A binder on a helical protein surface has to serve several kinds of chemistry at once. Charged side chains need partners or water, amides need well-aimed hydrogen bonds, and hydrophobic side chains favor a close-fitting cover. Here the surface belongs to a DNA-binding MarR family transcriptional regulator from Sporomusaceae, possibly a single domain of it, and the binder is a nanobody. All structures and binding effects described here are computed predictions, not measurements.

The target sequence is: MSYITTAETLFHLIPLLDKKFIRPVAQHFKPQLTQIQFHVLTIARENKATMTELANEILLSKQQMTPIIDKLVTEGLVQREYDAIDRRIIRISITSAGLQLCEQAKVQTITVLRNKLECLSENDLISLDKVISEFSRIAHKLP

The starting nanobody is: EVQLVESGGGVVQPGGSLRLSCVASRIPIYRLDMAWYRQTPGNQRDWLATIDYYGDTDYADSVKGRFTVSRDNAKNTVYLQMNSLRPEDTALYYCRDLDGDYWGQGTLVTVSS

Numbering runs sequentially along each chain and follows no antibody scheme. Changes are always in the binder, and each mutant is built on and compared with the baseline, the best design so far. The first baseline is the starting nanobody, which has no reliably predicted placement on the target.

With D to T at position 99 and D to E at position 101, binding is expected to decrease relative to the baseline. These CDR3 changes remove one negative charge and extend the reach of another. Neither design settles into a credible pose, so contacts cannot explain the difference.

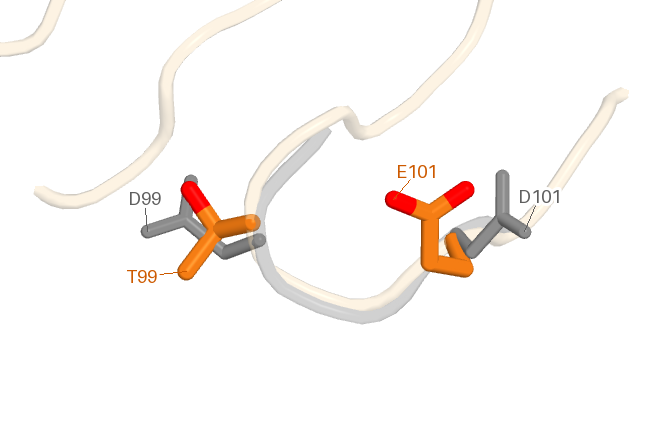
D to T at 99 and D to E at 101, with the old binder laid onto the new pose, old side chains gray, new ones orange, and no target residue (otherwise blue) near enough to draw. These views use one predicted model apiece and draw its polar contacts as dashes; a bond that most other predictions lack is treated as absent in the text.

Against the baseline, D to T at position 33 with Y to R at position 53 is predicted to make a poorer binder. CDR1 loses an acid and CDR2 trades a ring for a positive charge. The placement remains uncertain, and the mutant is dropped.

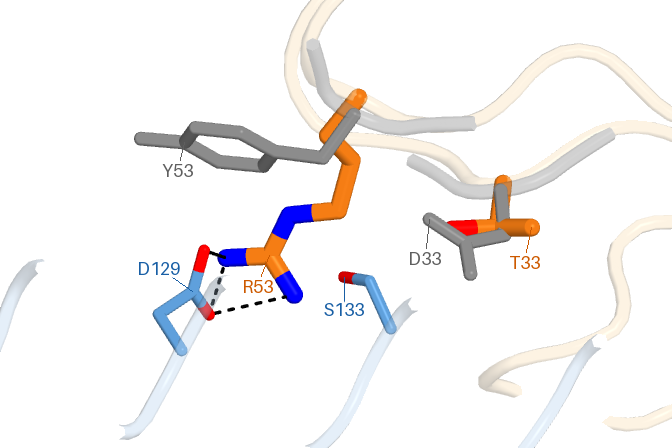
D to T at 33 and Y to R at 53 near target D129 and S133, with the old binder laid onto the new pose.

In the mutant with R to L at position 31 and Y to W at position 54, predicted recognition of the target is poorer. Both changes add hydrophobic surface, in CDR1 and CDR2 respectively, but no dependable interface emerges to bury it.

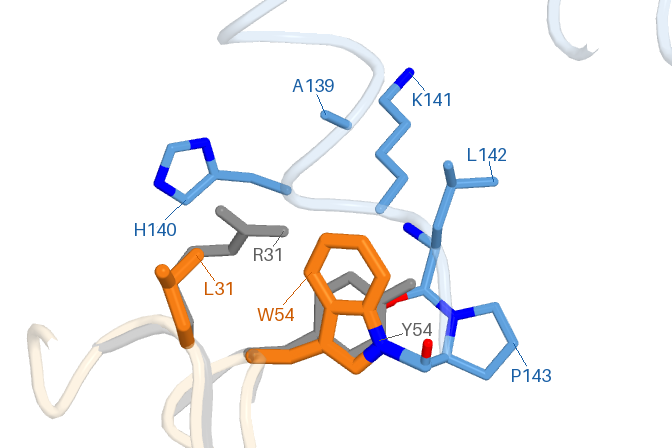
R to L at 31 and Y to W at 54 near target residues A139 to P143, with the old binder laid onto the new pose.

The mutant with L to V at position 98 and Y to W at position 102 underperforms the baseline in modelled binding. One CDR3 side chain shrinks and another grows, again without a trustworthy pose from which to read a cause.

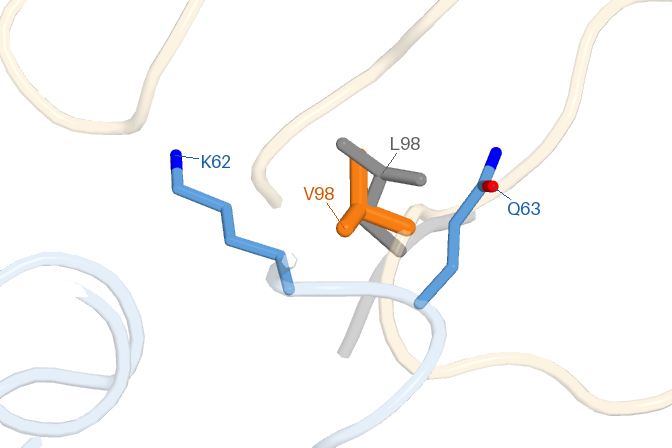
L to V at 98 near target K62 and Q63, with the old binder laid onto the new pose.

For binding to the target, P to I at position 28 is predicted to be beneficial. A credible pose appears, in which the backbone of I28, in CDR1, hydrogen bonds to target Q64. Proline's ring restricts the backbone, so replacing it may let the loop take a shape that suits the surface. This mutant becomes the baseline.

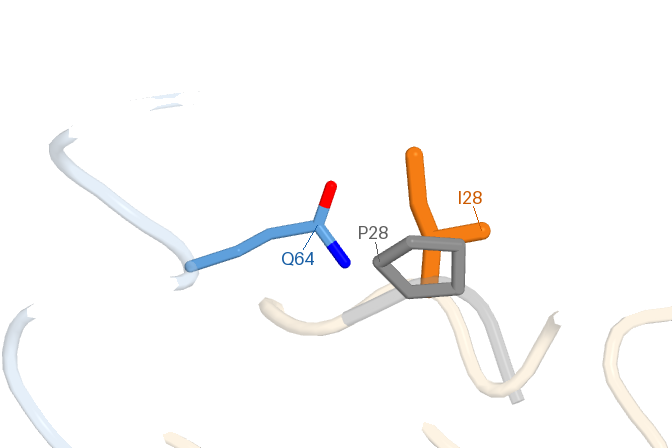
P to I at 28 beside target Q64, with the old binder laid onto the new pose.

The mutant with Y to W at position 53 and R to T at position 96 is predicted to bind far worse. In the baseline, Y53 rests against target Q35 and I36, while R96 in CDR3 lies near the similarly charged target K71. Removing that repulsion looks attractive, yet the mutant has no reliable pose. Tryptophan may be too bulky, or R96 may support the loop, and the paired changes cannot tell us which.

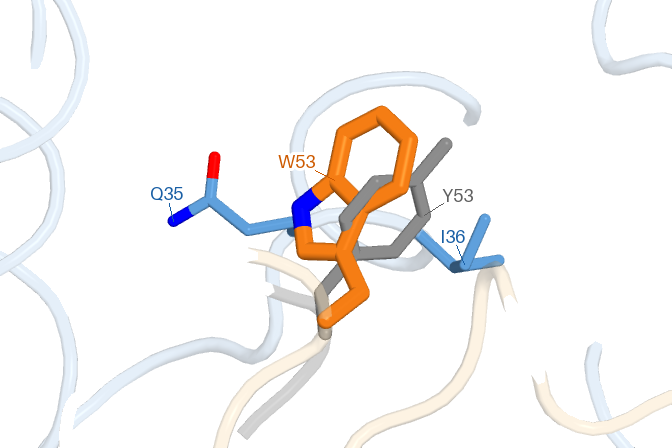
Y to W at 53, with target Q35 and I36.

With D to T at position 58 and G to A at position 100, binding is expected to increase. Position 58, in CDR2, makes no lasting target contact before or after. In CDR3, G100 only grazes target P67 and K71, whereas A100 sits against P67 and I68. Its methyl group plausibly fills a small hydrophobic space, though neither change is tested alone. Both are carried forward, despite the loss of a hydrogen bond from binder D52 to target Q27.

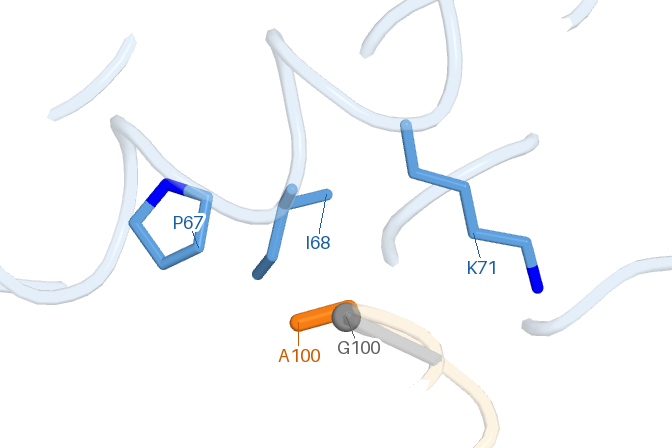
G to A at 100, with target P67, I68 and K71.

Against this baseline, Y to G at position 54 is predicted to leave a much poorer binder. The tyrosine lies against target R23 and Q35, while glycine offers only a backbone hydrogen bond to R23. Binder Y53 and D99 also lose their contact with target I36. The ring therefore seems both to cover the long polar side chains and to help seat the rest of the interface.

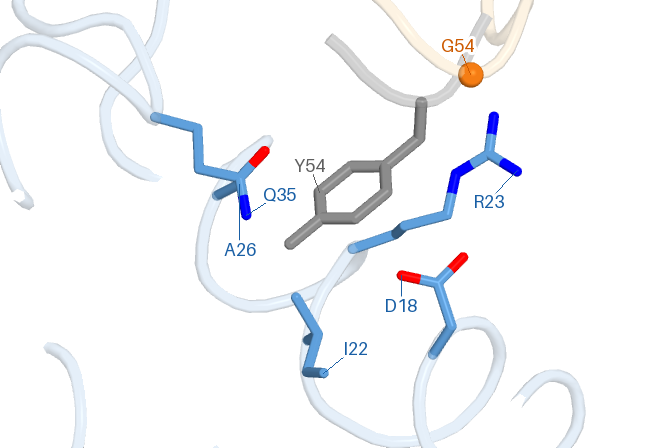
Y to G at 54, with target D18, I22, R23, A26 and Q35.

In the mutant with D to T at position 99 alone, predicted recognition is poorer. Threonine keeps the aspartate's hydrogen bond to target T34, its packing against T34, I36 and I68, and its backbone hydrogen bond to Q37. Elsewhere, binder Y54 reaches target I22 and binder D101 forms a salt bridge with K71, but binder L98 loses its backbone hydrogen bonds to Q37 and K71. A branched side chain may shift the neighboring backbone at a cost the new contacts do not repay.

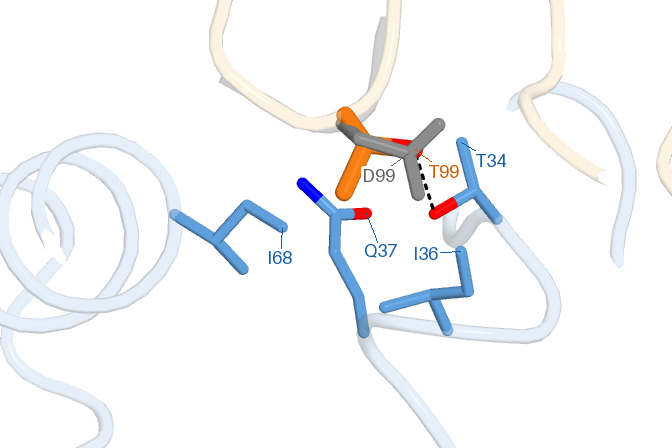
D to T at 99, with target T34, I36, Q37 and I68.

The mutant with Y to L at position 53 and D to E at position 56 falls short of the baseline in predicted binding. Leucine keeps contact with target Q35 but no longer reaches I36. In CDR2, E56 preserves the salt bridge to target R23 and also leans against it. Binder R31 gains contacts with target I58 and L60, and binder D52 recovers its bond to Q27. Uncovering I36 may outweigh these gains, although the longer acid could share the blame.

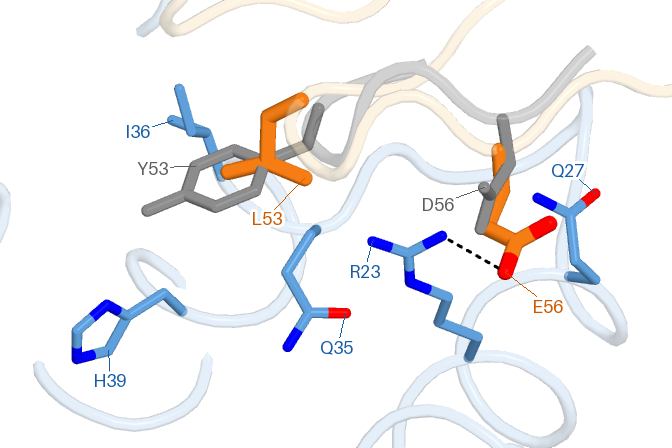
Y to L at 53 and D to E at 56, with target R23, Q27, Q35, I36 and H39.

For binding to the target, Y to L at position 54 with D to N at position 56 is predicted to be harmful. L54 gives up target R23 and Q35 and only brushes D18 and I22. Neutral N56 touches and hydrogen bonds to R23 but cannot form the salt bridge. The binder shifts, gaining CDR1 contacts with target L60, Q63 and Q64 and easing the repulsion between binder R96 and K71, while L98 loses its backbone bond to K71. Weakening both partners of R23 may be what lets it slide.

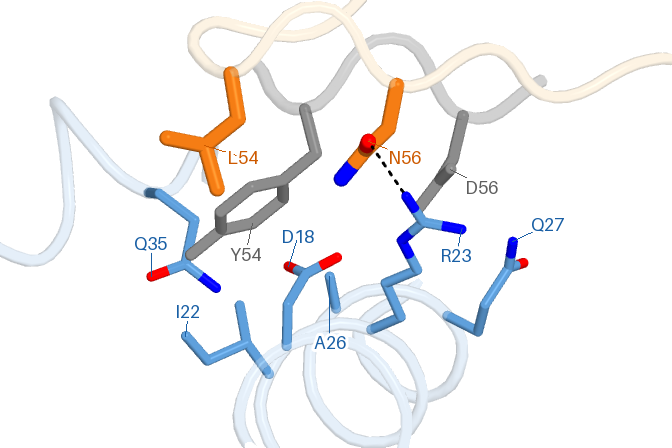
Y to L at 54 and D to N at 56, with target D18, I22, R23, A26, Q27 and Q35.

The mutant with L to F at position 98 and D to Y at position 101 is expected to bind worse. F98 retains the backbone hydrogen bonds to target Q37 and K71. Y101 touches K71 as the aspartate does, and adds contact with T74 and a hydrogen bond to E75, while binder Y54 reaches I22. These richer contacts do not explain the result. Losing an acid beside K71 is one possible cost, and the extra bulk is another.

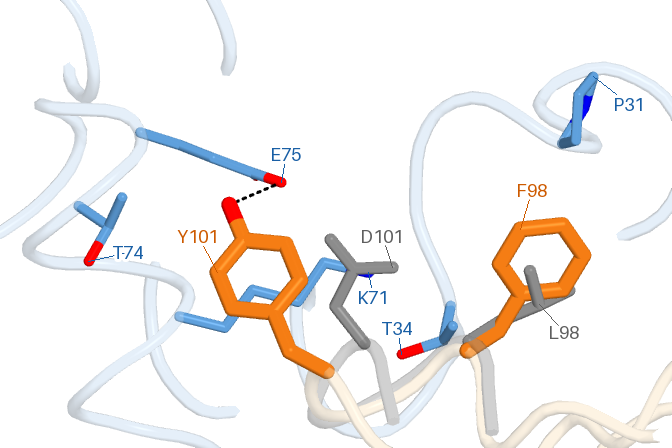
L to F at 98 and D to Y at 101, with target P31, T34, K71, T74 and E75.

With D to S at both positions 52 and 56, binding is expected to decrease sharply. In the baseline, D52 lies against target K30 and D56 forms a salt bridge with R23. S52 has no persistent contact and S56 hardly reaches R23, though binder Y54 gains target I22. Short, neutral serines seem to leave this positive patch without the partners it needs from CDR2.

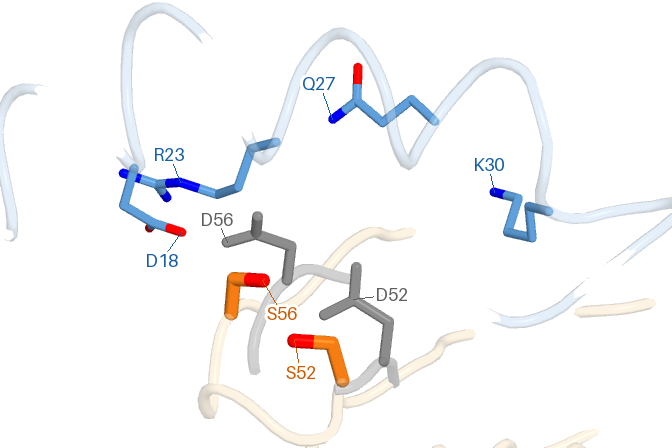
D to S at 52 and 56, with target D18, R23, Q27 and K30.

Against the baseline, Y to E at position 30 with T to G at position 57 is predicted to make a better binder. Neither position holds a steady target contact before or after, so the effect appears indirect. Binder W47, in the framework, now meets target P31, binder T50 meets K30, and binder D56 hydrogen bonds to Q27. Glycine may let CDR2 settle closer, or the added acid in CDR1 may suit a site with several basic residues. Both changes enter the baseline.

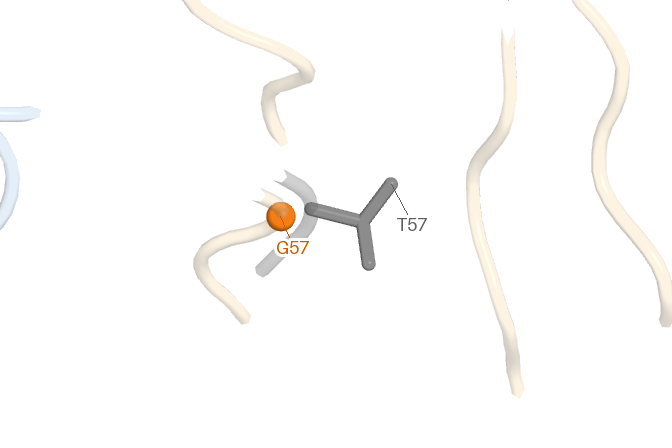
T to G at 57, with no target residue near enough to draw.

In the mutant with I to Y at position 28, predicted recognition is poorer. Both residues make the backbone hydrogen bond to target Q64, so the contacts leave the difference unexplained. Isoleucine may simply support the shape of CDR1 better than a large ring does.

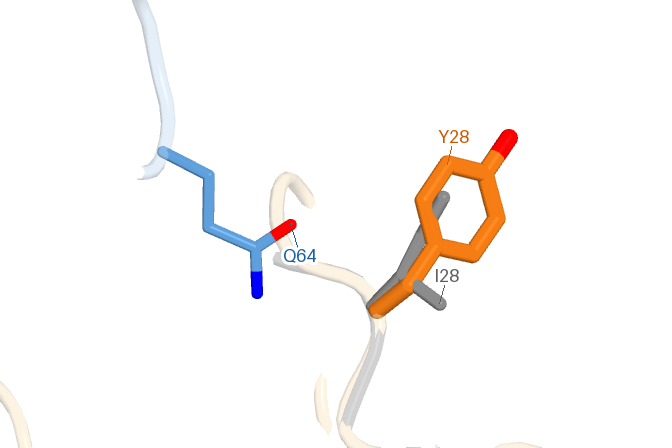
I to Y at 28, with target Q64.

The mutant with I to P at position 28 and E to I at position 30 greatly underperforms the baseline in modelled binding. Proline only skims target Q64, without the hydrogen bond, and position 30 still makes no lasting contact. Binder R31 picks up target L59 and L60, while binder Y54 loses A26. A disturbance in CDR1 thus appears to reach CDR2.

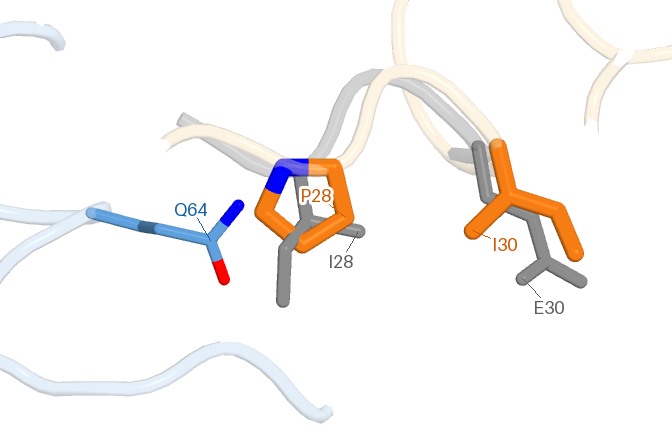
I to P at 28 and E to I at 30, with target Q64.

For binding to the target, D to F at position 52 with D to T at position 99 is predicted to be very harmful. The pose becomes unreliable, so neither the contact of D52 with target K30 nor the network around D99 can be traced. Threonine alone preserves a pose in an earlier baseline, which casts suspicion on the bulky, uncharged phenylalanine beside K30, or on the combination.

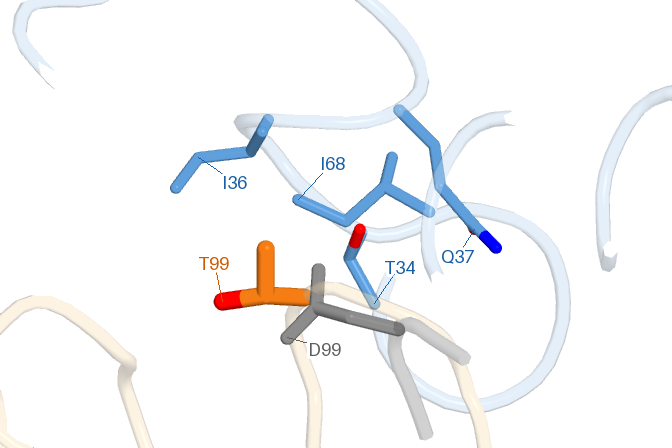
D to T at 99, with target T34, I36, Q37 and I68.

The mutant with I to P at position 28 alone is predicted to bind far worse. Here the backbone hydrogen bond to target Q64 survives, so that bond cannot by itself account for isoleucine's advantage. Binder R31 gains contact with target L60 and binder D52 forms a salt bridge with K30, but binder D56 leaves Q27 and binder L98 leaves P31. Proline probably alters how the whole binder sits.

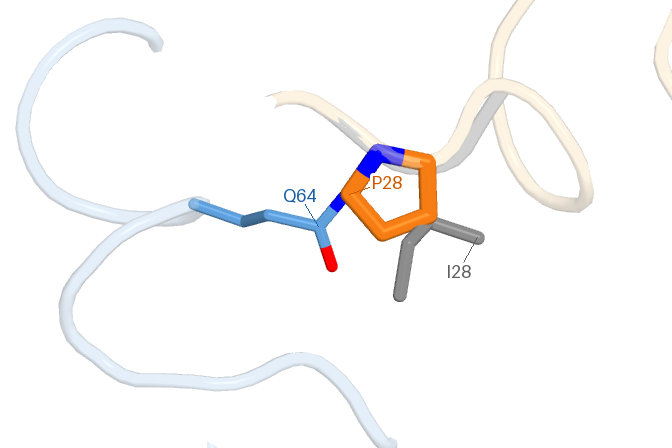
I to P at 28, with target Q64.

The best design overall carries P to I at position 28, Y to E at 30, T to G at 57, D to T at 58 and G to A at 100. It is predicted to bind far better than the starting nanobody, with a confidently modelled interface.

Its sequence is: EVQLVESGGGVVQPGGSLRLSCVASRIIIERLDMAWYRQTPGNQRDWLATIDYYGDGTYADSVKGRFTVSRDNAKNTVYLQMNSLRPEDTALYYCRDLDADYWGQGTLVTVSS

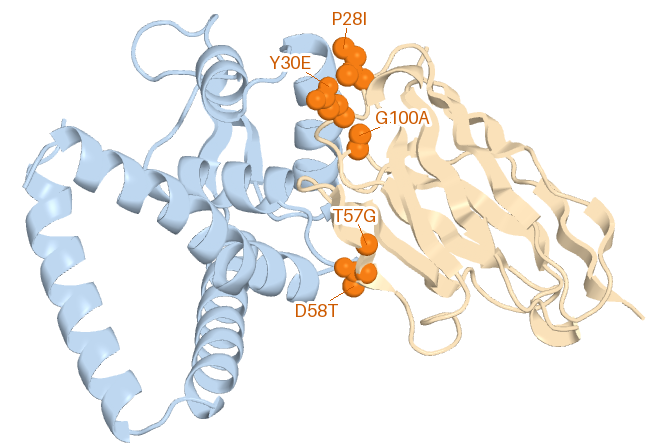
The final complex, with the target pale blue, the binder pale orange and the side chains that differ from the start as orange spheres.

The predictions favor a binder that meets the target's basic patch with acids. Binder D56 pairs with target R23 and hydrogen bonds to Q27, while binder D33 pairs with target K30, which is also flanked by binder T50, D52 and T58. Tyrosines supply the cover, with binder Y53 over target Q35 and I36, and binder Y54 over I22, R23, A26 and Q35. The evidence is most direct for Y54, since positions 33, 52, 53 and 56 change only in paired mutants.

In CDR3, the predictions favor modest side chains and a well-placed backbone. Binder L98 joins framework W47 against target P31 and makes backbone bonds to Q37 and K71, and binder D99 engages T34, I36, Q37 and I68. Binder A100 and Y102 sit against target P67, and binder D101 lies beside K71. Away from CDR3, isoleucine is preferred at binder position 28, next to target Q64, and E30 with G57 appears to help indirectly.

The changes to avoid, on these predictions, are proline or tyrosine at 28, loss of the ring at 54, threonine at 99, and removal of the acids at 52 and 56 together. Larger aromatics bring no predicted gain in any combination tried, and added contacts are a poor guide when they come at the expense of those that seat CDR2 and CDR3.